# Antibody variants against the SCP2 domain of hydroxysteroid dehydrogenase-like protein 2

The binder covers a largely helical surface on the SCP2 domain of *Xenopus laevis* hydroxysteroid dehydrogenase-like protein 2, where methionines and other nonpolar residues lie among several lysines.

Target sequence: ASPLQETFKAIERSVNEEAVKSTQGIYQFVLSGEESGNWFLDLKNDKGGVGKGEPSTKADVVMSMDSGDFIKMFAGKMKPTMAFMSGKLKIKGDMGLALKLEKILGQMN

Starting antibody Fv: VH: EVQLVQSGAEVKKPGSSVKVSCKASGGSSNNYFISWVRQAPGQGLEWMGAIGLGVDWLNYAQKFQGRVTITADESTSTAYMELSSLRSEDTAVYYCARLDLEGTAQDYWGQGTLVTVSS VL: NFMLTQPHSVSESPGKTVTISCTRSSGSISDTDVQWYQQRPGSAPTTVIYENNKRPSGVPDRFSGSIDSSSNSASLTISGLKTEDEADYYCQSVDPDVDELVFGGGTKLTVL

This is the structural model for those sequences.
Amino acid sequence: ASPLQETFKAIERSVNEEAVKSTQGIYQFVLSGEESGNWFLDLKNDKGGVGKGEPSTKADVVMSMDSGDFIKMFAGKMKPTMAFMSGKLKIKGDMGLALKLEKILGQMN
Amino acid sequence: EVQLVQSGAEVKKPGSSVKVSCKASGGSSNNYFISWVRQAPGQGLEWMGAIGLGVDWLNYAQKFQGRVTITADESTSTAYMELSSLRSEDTAVYYCARLDLEGTAQDYWGQGTLVTVSS
Amino acid sequence: NFMLTQPHSVSESPGKTVTISCTRSSGSISDTDVQWYQQRPGSAPTTVIYENNKRPSGVPDRFSGSIDSSSNSASLTISGLKTEDEADYYCQSVDPDVDELVFGGGTKLTVL
Repeated sequence: ASPLQETFKAIERSVNEEAVKSTQGIYQFVLSGEESGNWFLDLKNDKGGVGKGEPSTKADVVMSMDSGDFIKMFAGKMKPTMAFMSGKLKIKGDMGLALKLEKILGQMN
Repeated sequence: EVQLVQSGAEVKKPGSSVKVSCKASGGSSNNYFISWVRQAPGQGLEWMGAIGLGVDWLNYAQKFQGRVTITADESTSTAYMELSSLRSEDTAVYYCARLDLEGTAQDYWGQGTLVTVSS
Repeated sequence: NFMLTQPHSVSESPGKTVTISCTRSSGSISDTDVQWYQQRPGSAPTTVIYENNKRPSGVPDRFSGSIDSSSNSASLTISGLKTEDEADYYCQSVDPDVDELVFGGGTKLTVL
């Protein structure tokens, strides 16, 4: 599996009912660069989930960045707040949810 | 709309500390950064560090690590920068600058606080 | 860590065009956004360009920003120069590897 696919598998393993309850948000990731594509993280409905493409219901936040940078961010090598400040991460929609991702990702390691 | 009002000028002796405040008012965002940037007479802008309000983020420029402490009181929307072990080369105007995390990526600057370090 | 290098000063006549460069020492200028600030004497800086080439409300369109990957630099271009443009100009970017904001050394613009 590609590095991006492995990243989303790890995110999926960390999705649980507690994360859904505490987050109540749907993330759309629009990734560019080496592994371009759309992915979603549903932390709002049912047990939550991760998938390629679009979520079944409208995303609360759309986060756009280079796929390599996304992998770095997930691995804890780049904070979402710093990625935003540097322009590597573009955010449309609920900014509070986007920036809470840092806390969610911290629980994955 | 957004206004940043800083505490007044200070004259300090070498070896002492100074604490400058920066009160934010206006704006619609509950999530923003406050950066501290200083400028010695006739010199350029020098970033010292920043703190997040509404987000858990704090970082210092390597040059000031160990001498600078940045804090915030979210209930009053006020950030503080404390610089210890002052030397004459710390004489500068100290600015705070706000970057809202919601809406446009426009920043806002305080009026500056002159800190003079002399014996 | 990278540095941003600006010319110490530039000058040009009213009505003409000036370009102020900002060269990144390591890594790519395209990796992170570049901001530009204007600082008139005795005043706090104000933003004239953010996100490489965007203008805040109230900044005239004669101010423009650009990125050149081949020279690894950003540029601030001011056309139709006015005497009120006489100020110090700073570029700024972010180094996310060390969580620091990086300022250029500043450029004094004189309008003759």

All structures and binding outcomes here are predictions from modeled interfaces, not measurements. Numbering is sequential along each chain, without an antibody numbering scheme.

At the start, the heavy-chain loops contact target Thr81, Met82, Phe84, Met85, Met95 and Leu99. The light-chain loops lie around target Ser86 and reach Lys79, Lys88 and Lys90. Each variant is made from the best design so far, and mutations carry forward only where stated.

## CDR-H2 and the light-chain loops

Heavy-chain V55L lengthens a side chain that rests against target Leu99. With this mutation, the binder likely ranks above the starting design. The leucine keeps that contact, and heavy-chain Phe33 now reaches the same target residue, suggesting a better-filled nonpolar patch. V55L carries forward.

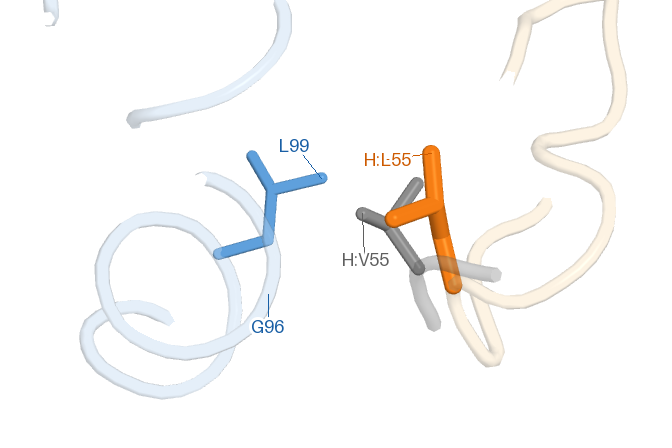
Heavy-chain V55L near target Gly96 and Leu99, with the old binder overlaid on the new pose, the old side chain gray, the new one orange and target residues blue. Dashes in these pictures mark polar contacts in a single prediction; some don't hold up in repeat predictions, and the text doesn't count them.

Light-chain D97L replaces an aspartate that forms a salt bridge with target Lys72. Against the target, this variant is predicted to perform on par with the best design so far. The leucine only grazes target Lys77 and Met78, while CDR-H2 gains contacts. The salt bridge appears dispensable, or its loss is offset.

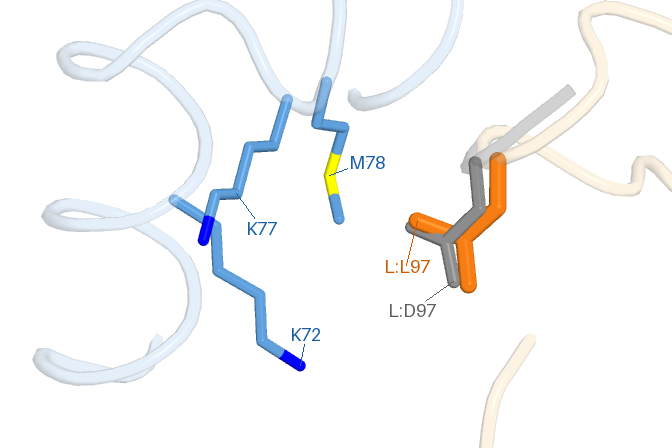
Light-chain D97L with target Lys72, Lys77 and Met78.

Light-chain D33Y and P96K come together. Light-chain Asp33 pairs with target Lys90, touches Gly87 and shares a backbone hydrogen bond with Ser86; the proline contacts target Met78, Met82, Ser86 and Lys88. Next to the best design so far, the variant is expected to bind worse. The binder shifts, with the tyrosine against target Gly87 and Lys88 and the new lysine bonded to the target Lys77 backbone. Losing the aspartate's polar contacts may contribute, but neither mutation is isolated.

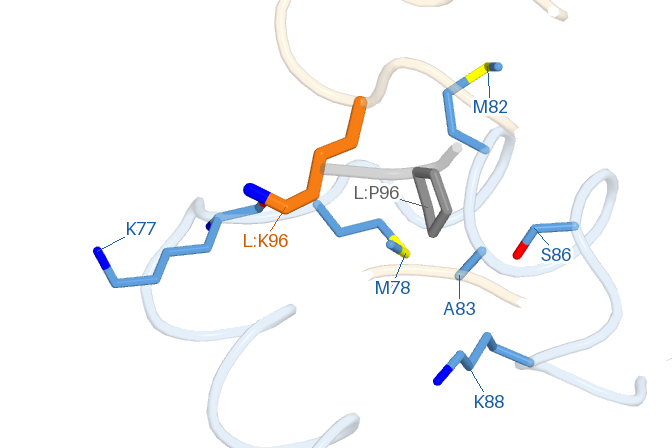
Light-chain P96K with target Lys77, Met78, Met82, Ser86 and Lys88.

Light-chain P96Y alone places an aromatic ring at that proline's site. The binder likely ranks alongside the best design so far. The tyrosine lies against target Met78, Met82 and Ala83 and hydrogen-bonds to Ser86. Heavy-chain Trp57 loses its bond to target Thr81, so gains and losses may cancel.

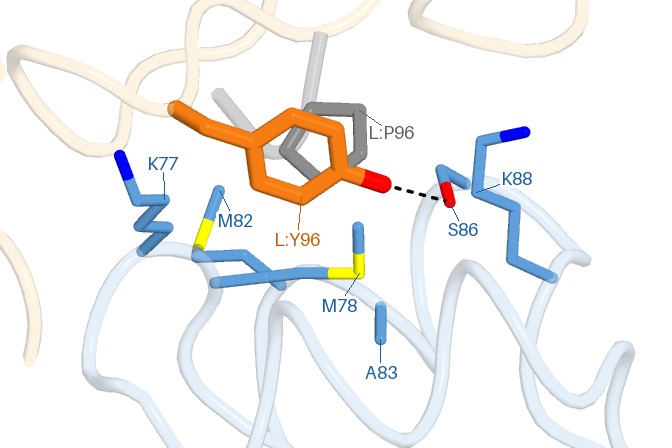
Light-chain P96Y with target Met78, Met82, Ala83 and Ser86.

Heavy-chain L55W enlarges the residue facing target Leu99. This variant is predicted to perform worse than the best design so far. The tryptophan reaches further, including to target Pro80, Leu89 and Ile91, but the binder moves and heavy-chain Trp57 loses its bond to target Thr81 and its contact with Met82. The ring is probably too bulky for the original arrangement.

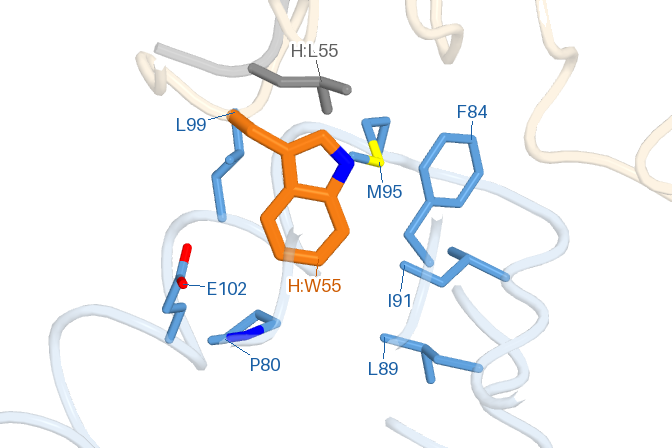
Heavy-chain L55W, overlaid on the new pose, with target Pro80, Leu89, Ile91 and Leu99.

Light-chain D99Q neutralizes a residue that forms a salt bridge with target Lys79 and touches Met82. Next to the best design so far, modeled binding is worse. The glutamine retains only the methionine contact, which suggests that the negative charge is useful here.

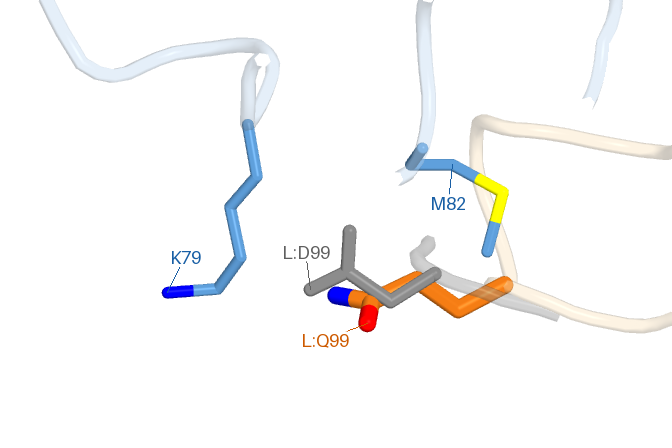
Light-chain D99Q with target Lys79 and Met82.

Heavy-chain W57H and N59I replace hydrogen-bond partners of target Thr81 and Lys79, respectively; the tryptophan also covers target Met82 and Met85. With both, the binder likely ranks level with the best design so far. In a shifted pose, the histidine keeps the bond to target Thr81 and the isoleucine makes only glancing contact. New heavy-chain contacts with target Met85 and Met95 may compensate for those lost.

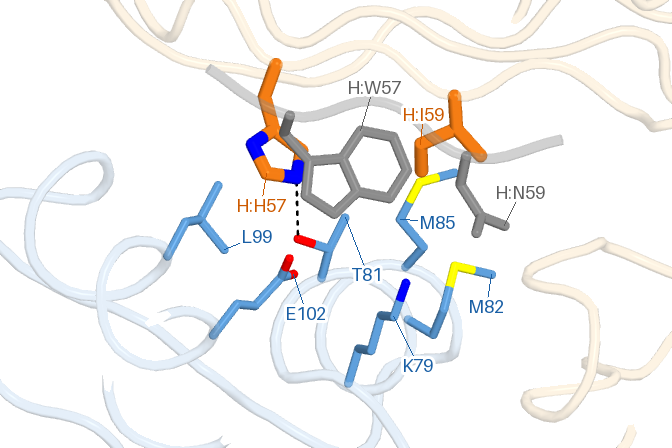
Heavy-chain W57H and N59I with target Lys79, Thr81, Met82 and Met85.

## CDR-H3 and the light-chain rim

Heavy-chain L101Q accompanies light-chain D31S and T32G. The leucine contacts target Phe84 and Met95, the aspartate brushes target Lys88, and the threonine rests on target Ser86. The variant is predicted to perform on par with the best design so far. The glutamine bonds to the target Met85 backbone, the serine has a backbone hydrogen bond with target Lys88, and the glycine makes little contact. Polar bonds may make up for lost packing.

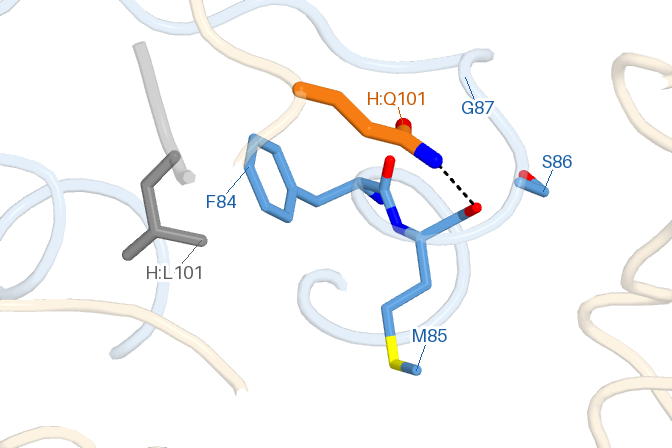
Heavy-chain L101Q, overlaid on the new pose, with target Phe84, Met85 and Ser86.

Light-chain D97E lengthens the acidic partner of target Lys72. Next to the best design so far, the variant is expected to bind worse. The glutamate finds no stable partner, the binder shifts, and heavy-chain Phe33 leaves target Met85 and Leu99. Since leucine loses the same salt bridge without penalty, the local contacts do not explain this result.

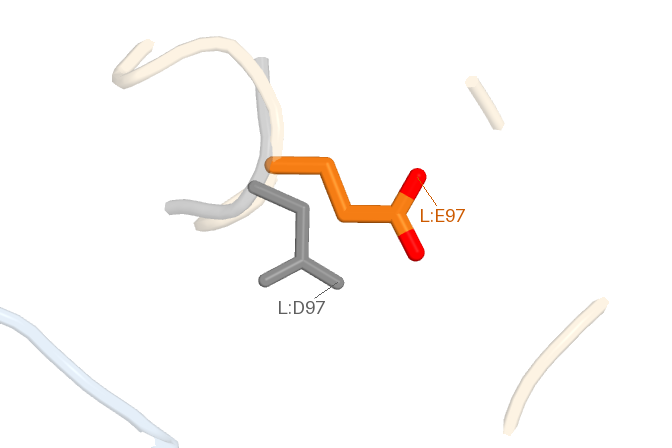
Light-chain D97E, overlaid on the new pose, with no target residue near enough to draw.

Heavy-chain L101W and light-chain V94N alter a leucine touching target Phe84 and Met95 and a valine touching target Met85 and Ser86. With these mutations, the binder likely ranks far below the best design so far. The complex cannot be modeled reliably, so the new contacts are unknown. Added bulk, lost nonpolar surface or both could be responsible.

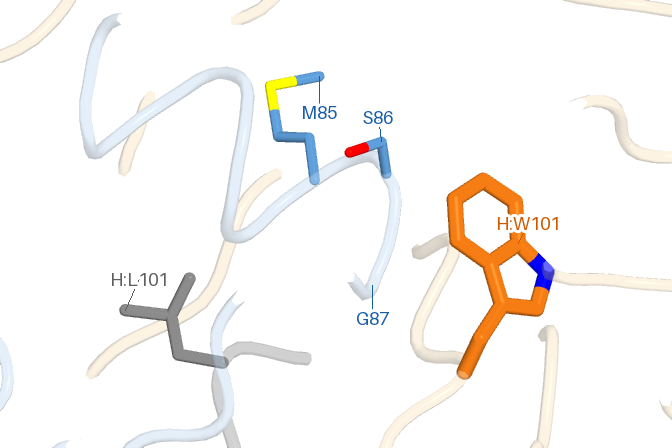
Heavy-chain L101W, overlaid on the new pose, with target Met85, Ser86 and Gly87.

Heavy-chain N59D and light-chain D99I change two partners of target Lys79, the first hydrogen-bonded to it and the second paired by charge. This variant is predicted to perform far worse than the best design so far. The new aspartate makes no lasting contact, the isoleucine touches only target Met82, and neighboring CDR-L3 packing loosens. Moving the charge to the other chain apparently fails to hold the lysine.

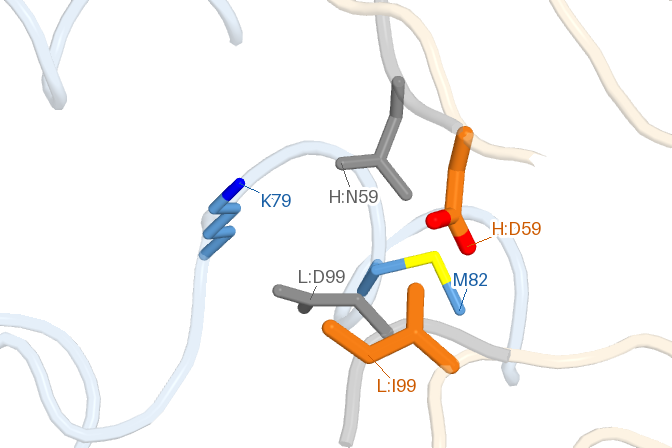
Light-chain D99I and heavy-chain N59D with target Lys79 and Met82.

Heavy-chain A105K replaces an alanine with no stable target contact, and light-chain T32D replaces the threonine on target Ser86. Next to the best design so far, modeled binding is slightly better. The lysine lies against target Phe84 and bonds to its backbone, while the aspartate keeps the serine contact and adds a salt bridge with target Lys88. Either could supply the small gain, and both carry forward.

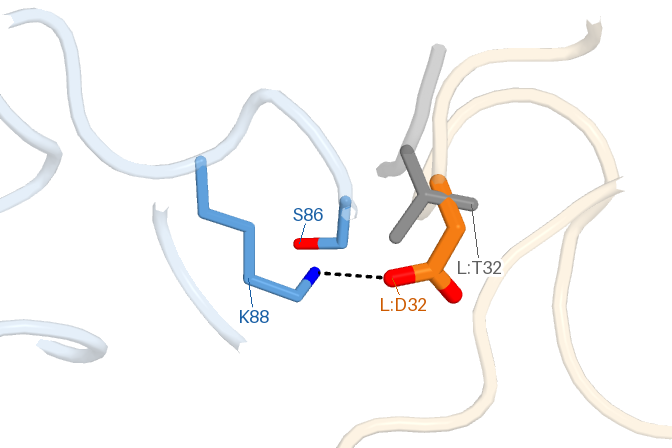
Light-chain T32D with target Ser86 and Lys88.

## CDR-H2 along the target helices

Heavy-chain D56W and W57T join light-chain D33S. The heavy-chain aspartate pairs with target Lys103, the tryptophan engages target Thr81, Met82 and Met85, and the light-chain aspartate holds target Ser86 and Lys90. With all three, the binder likely ranks far below the best design so far. It shifts, the threonine touches only target Thr81, and the other new residues make marginal contact. Losing both salt bridges along with aromatic packing plausibly explains the drop.

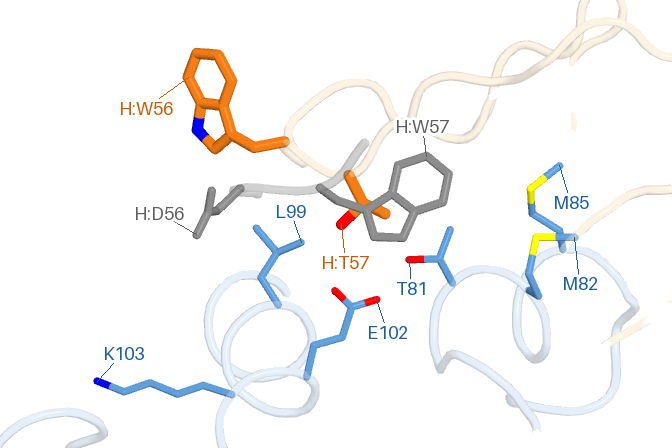
Heavy-chain W57T and D56W with target Thr81, Met82, Met85, Leu99 and Lys103.

Heavy-chain L55I changes the branching of the side chain on target Leu99. The variant is predicted to perform on par with the best design so far. Isoleucine keeps the contact, suggesting that size and nonpolar character matter more here than branching.

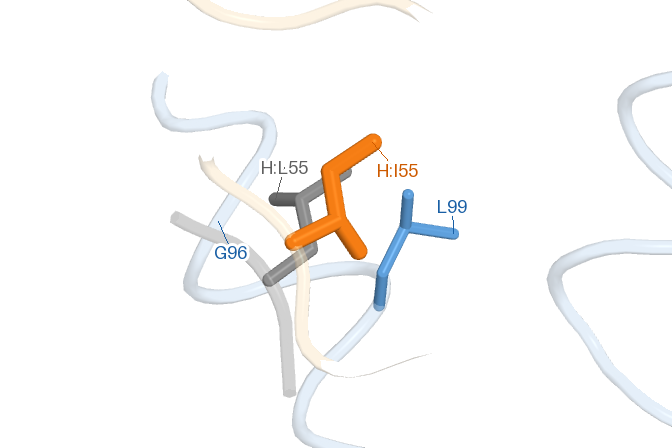
Heavy-chain L55I with target Gly96 and Leu99.

Heavy-chain W57M and light-chain D33S replace the ring bonded to target Thr81 and the acid paired with target Lys90. Next to the best design so far, the variant is expected to bind worse. In an altered pose, the methionine touches target Thr81, Leu99 and Glu102 without a hydrogen bond. The serine keeps the backbone bond to target Ser86, but target Lys90 pairs with light-chain Glu51 instead. Either substitution could account for the decline.

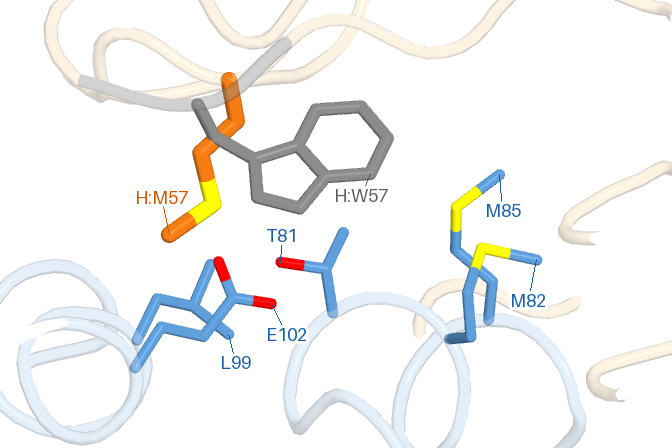
Heavy-chain W57M with target Thr81, Met82, Leu99 and Glu102.

Heavy-chain G52L and L55I combine with light-chain P96T. The glycine has no stable target contact, the leucine touches target Leu99, and the proline contacts target Met78, Met82 and Lys88. With these mutations, the binder likely ranks above the best design so far. Heavy-chain Leu52 skims target Thr81 and Leu99, the isoleucine covers target Gly96 and Leu99, and the threonine keeps both methionine contacts while hydrogen-bonding to target Lys88. Because L55I alone changes little, the gain probably depends on the other mutations or their combination. All three carry forward.

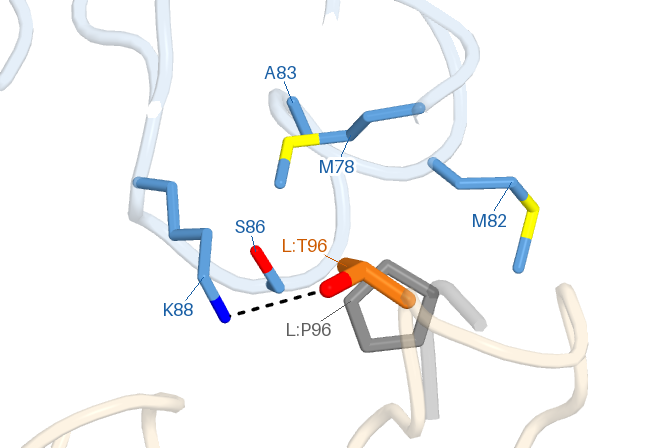
Light-chain P96T with target Met78, Met82 and Lys88.

## CDR-L1 and the heavy-chain edges

Heavy-chain K105P accompanies light-chain S30G and D32N. The lysine bonds to the target Phe84 backbone, the serine has no stable contact, and the aspartate touches target Ser86 and pairs with Lys88. This variant is predicted to perform worse than the best design so far. Neither proline nor glycine engages the target, and the asparagine only brushes it. The loss is consistent with a contribution from the backbone bond, the salt bridge or both.

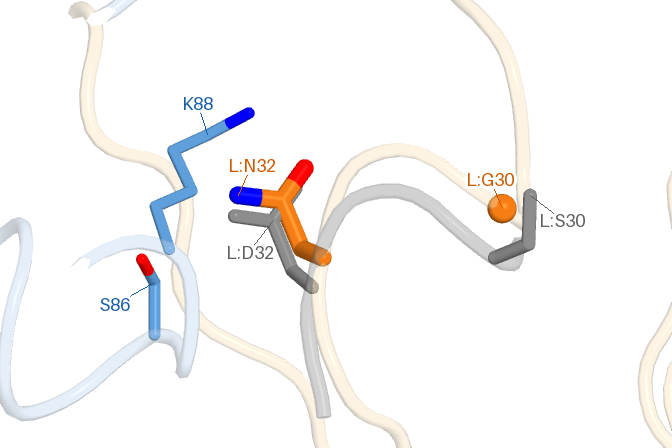
Light-chain D32N and S30G with target Ser86 and Lys88.

Light-chain S30G, D31S and N53S change residues of which only the aspartate holds the target, through a backbone hydrogen bond with target Lys88. Next to the best design so far, the variant is expected to bind about equally well. The contacts are unchanged, probably because that bond does not need the aspartate side chain.

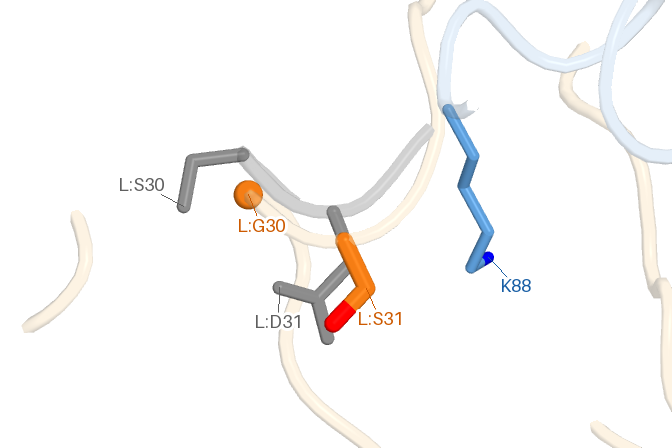
Light-chain D31S and S30G with target Lys88.

Heavy-chain N59M and E102F replace an asparagine bonded to target Lys79 and a glutamate resting on target Met95. With this pair, the binder likely ranks far below the best design so far. The methionine meets target Met82, the phenylalanine reaches target Phe84, Gly87 and Lys90, and the binder shifts. Heavy-chain Ile55 leaves target Leu99, and heavy-chain Trp57 loses its bond to target Thr81. The new nonpolar contacts seem to come at the expense of established ones.

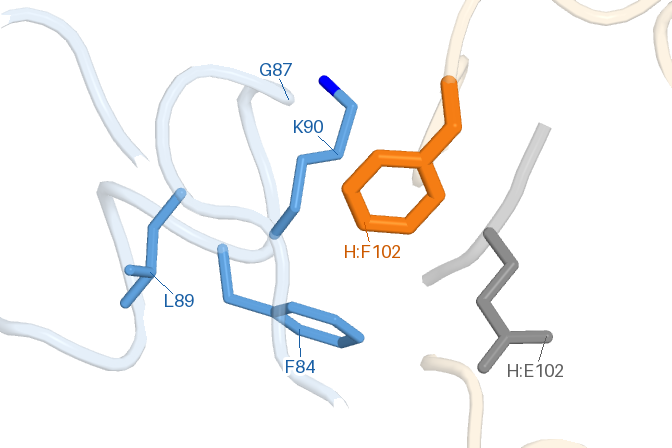
Heavy-chain E102F, overlaid on the new pose, with target Phe84, Gly87, Leu89 and Lys90.

## The whole interface

The best design overall differs from the start by heavy-chain G52L, V55I and A105K and light-chain T32D and P96T. It is predicted to bind far better than the start, and its interface is modeled with confidence.

Final sequence: VH: EVQLVQSGAEVKKPGSSVKVSCKASGGSSNNYFISWVRQAPGQGLEWMGAILLGIDWLNYAQKFQGRVTITADESTSTAYMELSSLRSEDTAVYYCARLDLEGTKQDYWGQGTLVTVSS VL: NFMLTQPHSVSESPGKTVTISCTRSSGSISDDDVQWYQQRPGSAPTTVIYENNKRPSGVPDRFSGSIDSSSNSASLTISGLKTEDEADYYCQSVDTDVDELVFGGGTKLTVL

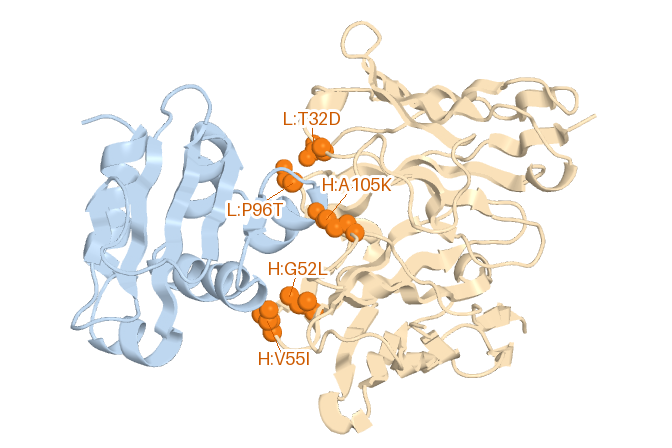
The final complex, with the target pale blue, the binder pale orange and side chains that differ from the start as orange spheres.

Over the target's helices, the predictions favor nonpolar side chains of fitting size. Heavy-chain position 55 prefers leucine or isoleucine to valine against target Leu99. Heavy-chain Phe33, Trp57 and Leu101 and light-chain Val94 cover the surface around target Thr81, Met85 and Met95. Histidine at heavy-chain 57 and glutamine at heavy-chain 101 are tolerated in the combinations tried.

Around that patch, the predictions favor acidic or hydrogen-bonding partners for the target's lysines. Light-chain Asp32 and Thr96 meet target Lys88, light-chain Asp33 meets target Lys90, and heavy-chain Asp56 meets target Lys103, while heavy-chain Lys105 bonds to the target Phe84 backbone. Support for these comes from combined mutations. Light-chain Asp99, beside target Lys79, is supported by a single mutation, although the final model shows packing there without the salt bridge.

The predictions disfavor tryptophan at heavy-chain 55, the combinations that put large aromatic residues at heavy-chain 101 or 102, and removal of several lysine partners at once. Extra contacts made by one side chain are best weighed against what the rest of the interface loses.